Reshaping a minibinder against a ferredoxin-type protein

The target is a 4Fe-4S ferredoxin-type domain-containing protein from Bacillota.

Target sequence: MAAKRVAVVNEARCDRSPFCPARQSCPAGALRQERLGLFRVSAPKVDPDLCTGCGSCTRVCPHGAITVVAR

Starting binder: SMKKFSDKNQKAVNKGAKKMLEIHKKNISAMIKKAKKEGGISKEMFMAMLRDFEELALEEIEELGEEAEVTEDDVKDVVAELKAEVEEMPS

Computed backbone of the complex, before any changes:
Amino acid sequence: MAAKRVAVVNEARCDRSPFCPARQSCPAGALRQERLGLFRVSAPKVDPDLCTGCGSCTRVCPHGAITVVAR
Amino acid sequence: SMKKFSDKNQKAVNKGAKKMLEIHKKNISAMIKKAKKEGGISKEMFMAMLRDFEELALEEIEELGEEAEVTEDDVKDVVAELKAEVEEMPS
């Protein structure tokens, strides 16, 4: 069943850390980070097909960079 | 790609990796210290995150090859220090 909510990342608030609690907490594995070299990664990207809209990532992000919105 | 850089540019890239490892160590340590005071991230979650970080860092070193100024031992030392900090967290 397609969820009615999806996580959205505000990249301007994200510290772009490979050590990301939001990515680790996601039970659906919907957050991915791309390697940019030199131990750099992208902000997490949400796979909308995997995301259930549960909100775990919003609660653990120390920068408040992730919100859940209607889709 | 990295292969198209001149020798001067490649040396700058390799120095950047060591700097980034140091930056990540400091940021992770600060996150652990904050969780010691405020909670929010468990020991188990930190251990899983450190495992993922170590895997990523070791792959990056392999991709840099012989020109890397960061070694596997450097990464393992950083992770071991951070794991010790995590073990100090209350359950």
């Amino acid at each position: 069943m397609a969820a009615k909510r999806v996580a959205v990342v505000n990249e301007a608030r994200c510290d772009r850390s490979p050590f990301c609690p939001a990515r680790q907490s996601c039970p659906a594995g919907a957050l991915r980070q791309e390697r940019l070299g030199l131990f750099r990664v992208s902000a997490p990207k949400v796979d909308p097909d995997l995301c259930t809209g549960c909100g775990s990532c919003t609660r653990v992000c120390p920068h408040g960079a992730i919100t859940v919105v209607a889709r | 790609s990295m292969k198209k850089f001149s020798d001067k540019n490649q040396k700058a890239v390799n120095k950047g990796a060591k700097k980034m490892l140091e930056i990540h160590k400091k940021n992770i340590s600060a996150m652990i210290k904050k969780a010691k005071k405020e909670g929010g991230i468990s020991k188990e979650m930190f251990m899983a995150m450190l495992r993922d970080f170590e895997e990523l860092a070791l792959e990056e070193i392999e991709e840099l090859g012989e020109e890397a100024e960061v070694t596997e031992d450097d990464v393992k030392d950083v992770v071991a220090e951070l794991k010790a900090e995590v073990e100090e967290m209350p359950s």

All structures and binding outcomes here are computed predictions, and none comes from an experiment.

Round 1. Does I28F+F46V hurt the binder's predicted binding?

Result: Yes, it is predicted to bind worse than the parent sequence, meaning the best design so far. Binder I28 and F46 both rest against target F19, and the variant cannot be placed reliably. Reshaping both may spoil the fit around that ring. The parent stays.

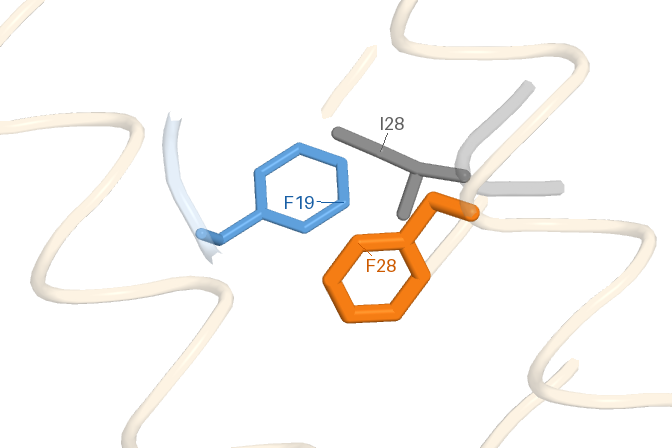
Binder I28F near target F19, with the old side chain gray, the new one orange and target residues blue. Throughout, dashed lines are the polar contacts of just the one model drawn; the text goes by what most predictions agree on, which may be fewer bonds.

Round 2. Would you expect M20Y+L56W to help this binder engage the target?

Result: No, predicted engagement seems unaffected, so neither replacement is kept. Binder Y20 adds target F39 to methionine's contact with R40, while W56 extends from target P18 and R35 to F39 and V41. Losses may offset this: binder M31 and F46 leave target F19, and binder E60 loses its hydrogen bond to the target backbone.

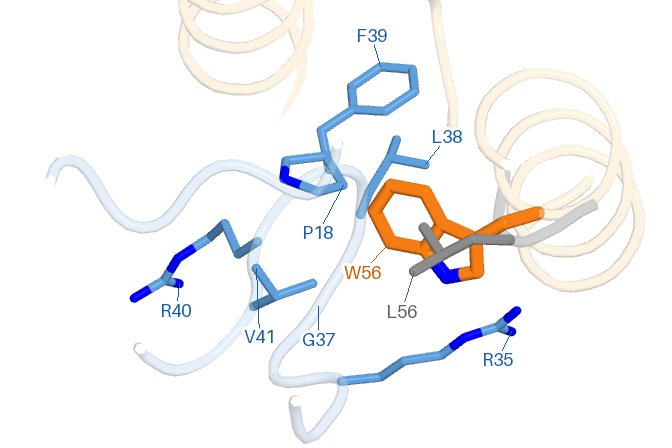
Binder L56W with target P18, R35, F39 and V41.

Round 3. Would ordering D52N+E60L give me a better binder than I have now?

Result: No, a worse one is predicted, with no dependable placement, and the parent stays. Binder D52 forms a salt bridge with target R23, and binder E60 hydrogen-bonds to the backbone of target L38. Asparagine lacks the charge and leucine's side chain cannot hydrogen-bond, so either could matter.

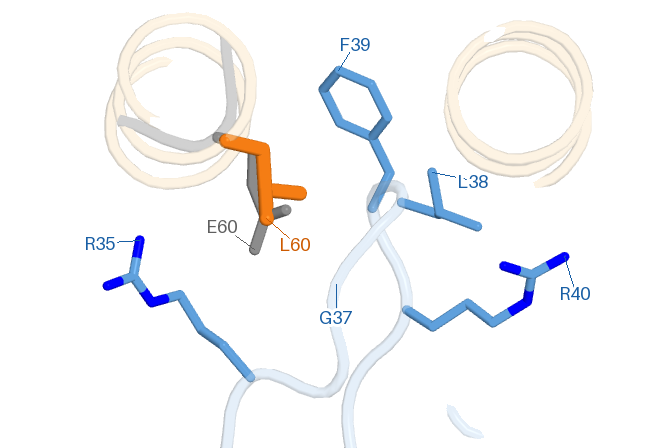
Binder E60L, overlaid on the parent's pose, near target G37, L38 and F39.

Round 4. True or false: E60Q would cost the binder some of its predicted binding.

Result: False; modelled binding is retained, though without a gain the parent stays. Binder Q60 touches target R35 and L38, and the backbone hydrogen bond moves from target L38 to G37. A neutral polar group seems sufficient here.

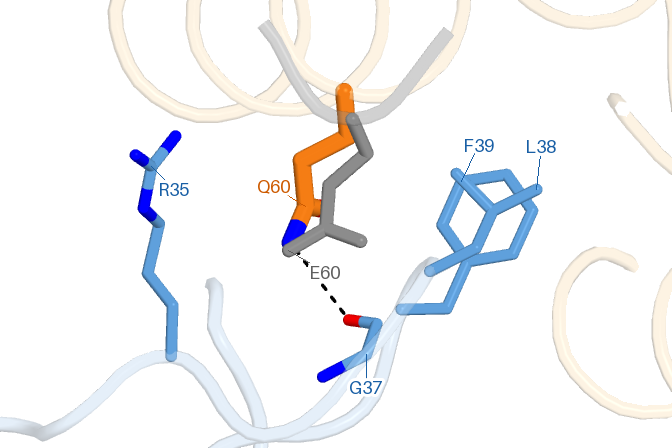
Binder E60Q beside target R35, G37, L38 and F39.

Round 5. Does I28F+G40L hurt predicted binding?

Result: No, it is predicted to help greatly, and becomes the parent sequence. Binder F28 keeps the contact with target F19, now between aromatic rings. In the binder's loop, glycine grazes target V60, and leucine grazes both R59 and V60. Binder N14 also gains a hydrogen bond to target L38's backbone. Neither replacement can be credited alone, but F28 is evidently tolerable, which casts suspicion on F46V in round 1.

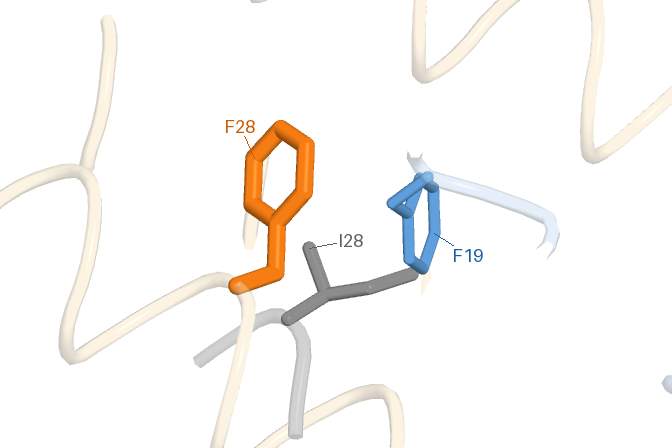
Binder I28F beside target F19.

Round 6. Would you expect Q10D+F53I to help this binder engage the target?

Result: No, it should hinder engagement severely; no convincing complex is predicted, and both replacements are dropped. Binder Q10 only brushes target L36 and G37, whereas binder F53 lies against target P18, F19 and F39. Losing that central ring is the likelier cause, though it is not tested alone.

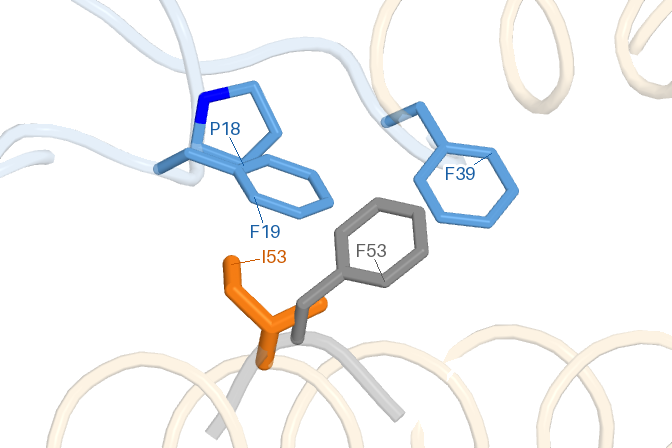
Binder F53I among target P18, F19 and F39.

Round 7. Would ordering M20Y give me a better binder?

Result: No, a roughly equivalent one is predicted, so methionine stays. Binder Y20 keeps the contacts with target F39 and R40 and adds a hydrogen bond to R40. Meanwhile binder V13 leaves R40 and binder N14 loses its hydrogen bond, perhaps cancelling the gain.

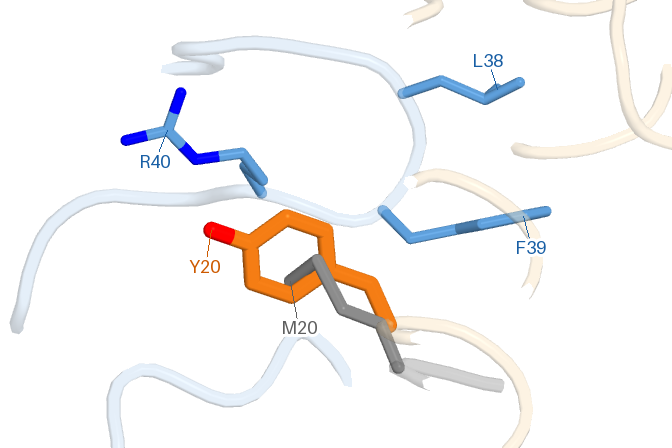
Binder M20Y near target L38, F39 and R40.

Round 8. True or false: F28Y+M45K would cost the binder some predicted binding.

Result: True, much of the computed binding is lost, along with any trustworthy placement, and the parent stays. Binder F28 meets target F19, and binder M45 covers target P21, Q24 and S25. Adding a hydroxyl and a charge may make these surfaces costlier to bury.

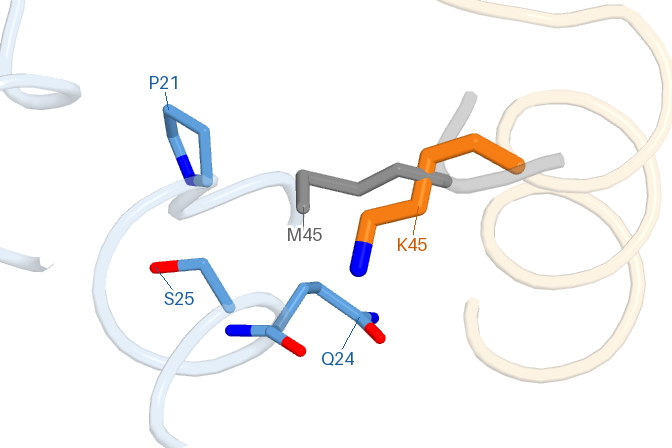
Binder M45K near target P21, Q24 and S25.

Round 9. Does M31V hurt predicted binding?

Result: Yes, the predicted harm is large, so it is discarded. Binder M31 spans target P21 and P62, while the valine variant has no reliable position on the target. Short, branched valine probably cannot reach both prolines, and it also suits a helix less well.

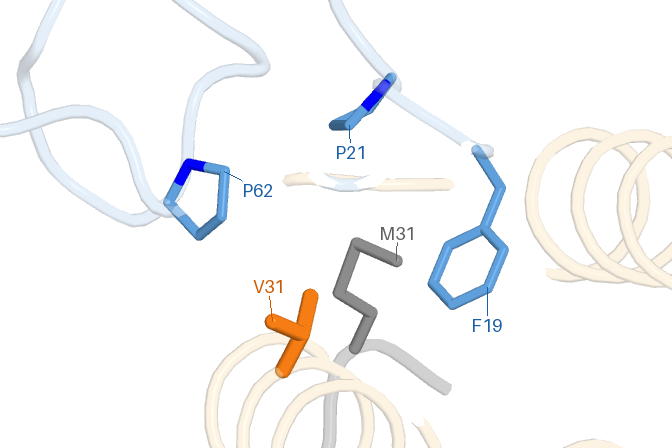
Binder M31V with target F19, P21 and P62.

Round 10. Would you expect F5S+A48S to help this binder engage the target?

Result: No, it should hinder engagement, and the parent stays. Binder position 5 has no lasting target contact with either residue. Binder A48 sits against target Q24, which serine only skims, and binder N14 loses its hydrogen bond. Looser contact or a less stable binder fold could be responsible.

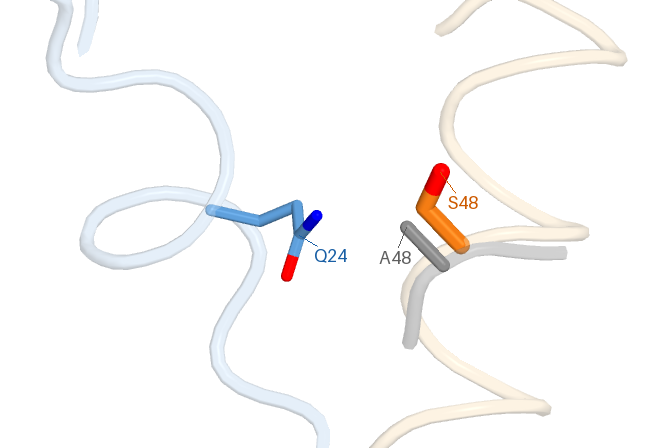
Binder A48S beside target Q24.

Round 11. Would ordering L56W give me a better binder?

Result: Yes, a better binder is predicted, and it becomes the parent sequence. In the binder's second helix, L56 touches only target R35, whereas tryptophan also reaches P18, F39 and V41. Its broad ring plausibly fills space that leucine leaves open. Round 2 shows the same reach without a gain, but with M20Y alongside and a different parent.

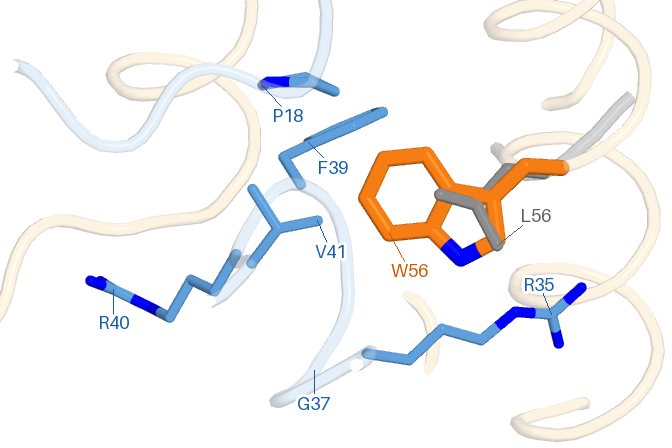
Binder L56W against target P18, R35, F39 and V41.

Round 12. True or false: K34W+D52L would cost the binder some predicted binding.

Result: False; it gains modelled binding, and both replacements are carried forward. Binder K34 hardly reaches target P62, but W34 lies against V60 and P62. Binder position 52 trades its salt bridge with target R23 for nonpolar contact with F19, which binder W56 now also touches and F28 leaves. Covering more hydrophobic surface probably helps, though each replacement's share is unknown.

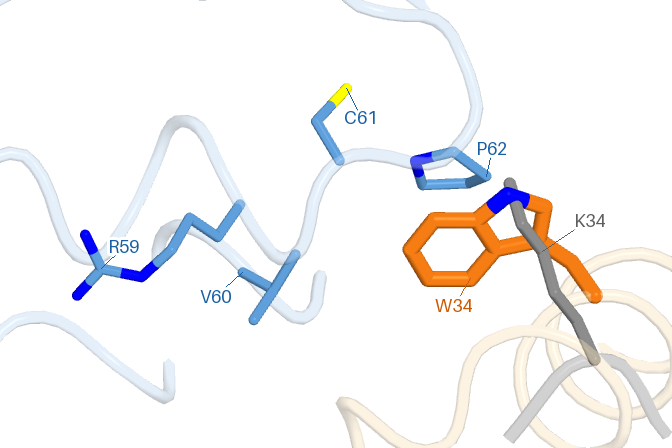
Binder K34W beside target R59, V60, C61 and P62.

Round 13. Does M20Y hurt the predicted binding of this parent?

Result: Yes, the predicted loss is large, so methionine stays. Both side chains touch target F39 and R40, but binder N27, M49 and L52 lose target D15, C20 and F19, respectively. Tyrosine is tolerated in round 7, so the remodelled interface may leave less room for a rigid ring.

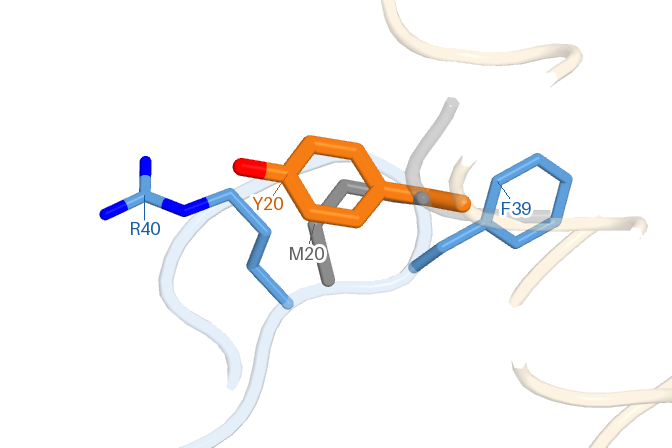
Binder M20Y beside target F39 and R40.

Round 14. Would you expect E67D to help this binder engage the target?

Result: Yes, it should help, and it joins the parent sequence. Neither acid in this binder loop makes persistent target contact, and binder A57 loses its contact with target F39. The contacts do not explain the gain.

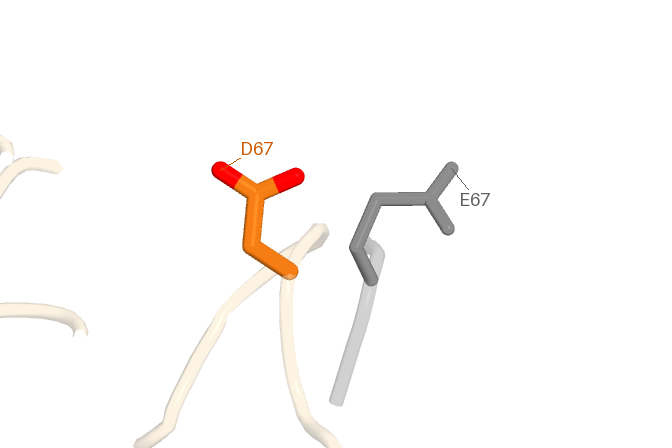
Binder E67D, with no target residue close enough to draw.

Round 15. Would ordering F53W give me a better binder?

Result: No, a far worse one is predicted, so phenylalanine stays. Either ring touches target P18, and the variant even gains a salt bridge between binder E59 and target R35. The contacts offer no clear cause, though together with round 6 this suggests a site that fits phenylalanine closely.

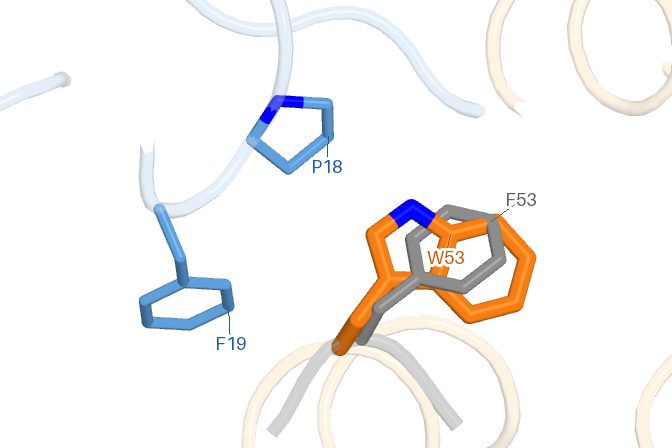
Binder F53W near target P18 and F19.

Round 16. True or false: L40F+L52M would cost the binder some predicted binding.

Result: True, the computed loss is large, and the parent stays. Binder F40 adds target V60 to leucine's contact with R59, but binder position 52 moves from target F19 to R23. The whole binder shifts, and its W56 also leaves F19, so poorer coverage of that ring may contribute.

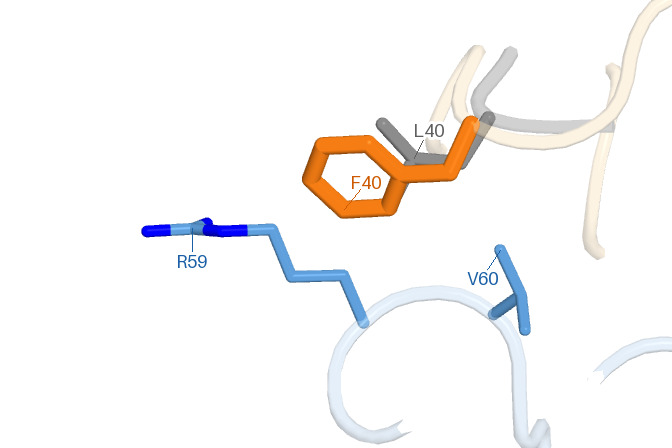
Binder L40F beside target R59 and V60.

Round 17. Does L52M hurt predicted binding?

Result: Yes, it is predicted to hurt badly, so leucine stays. Binder M52 still touches target F19, so the contacts do not explain the drop; compact leucine may simply fit better than flexible methionine. L52M could therefore account for round 16, leaving L40F unresolved.

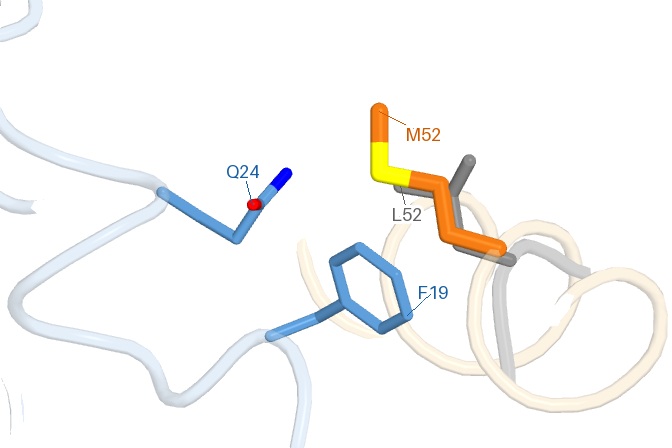
Binder L52M near target F19 and Q24.

The best design overall comes from round 14 and carries I28F+K34W+G40L+D52L+L56W+E67D. It has a confidently modelled interface and is predicted to bind far better than the starting binder.

Final binder: SMKKFSDKNQKAVNKGAKKMLEIHKKNFSAMIKWAKKEGLISKEMFMAMLRLFEEWALEEIEELGEDAEVTEDDVKDVVAELKAEVEEMPS

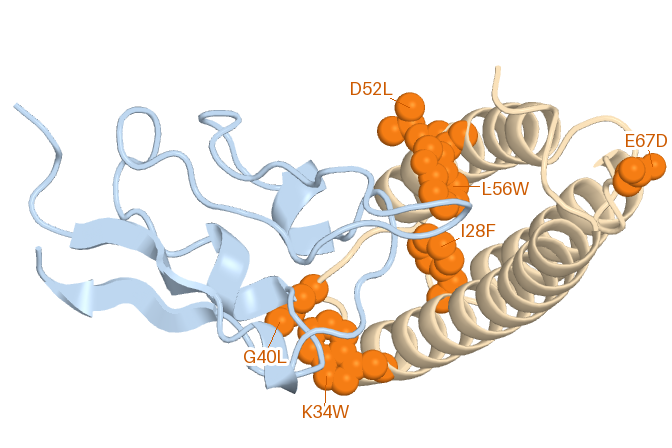
The final complex, with the target pale blue, the binder pale orange and side chains that differ from the start shown as orange spheres.

The predictions favor close hydrophobic coverage of target P18, F19 and F39, supplied by leucine at binder position 52, phenylalanine at 53, tryptophan at 56 and flexible methionine at 20. Around target P21, V60 and P62, they favor methionine's reach at binder 31 and, with less direct evidence, tryptophan at 34, leucine at 40 and methionine at 45. Polar groups suit the target's exposed backbone: binder H24 and E60 hydrogen-bond to F39, and binder N27 to D15, while E60 also pairs with target R35.

In the binder, the predictions argue against valine at 31, methionine at 52, tryptophan at 53 and, in the final setting, tyrosine at 20. Shrinking F46 or F53, adding polarity at 28, 45 or 48, and making 60 nonpolar are also suspect, though each is tried only in a pair. Added bulk appears useful where it reaches uncovered target surface, but an extra contact alone does not ensure better predicted binding.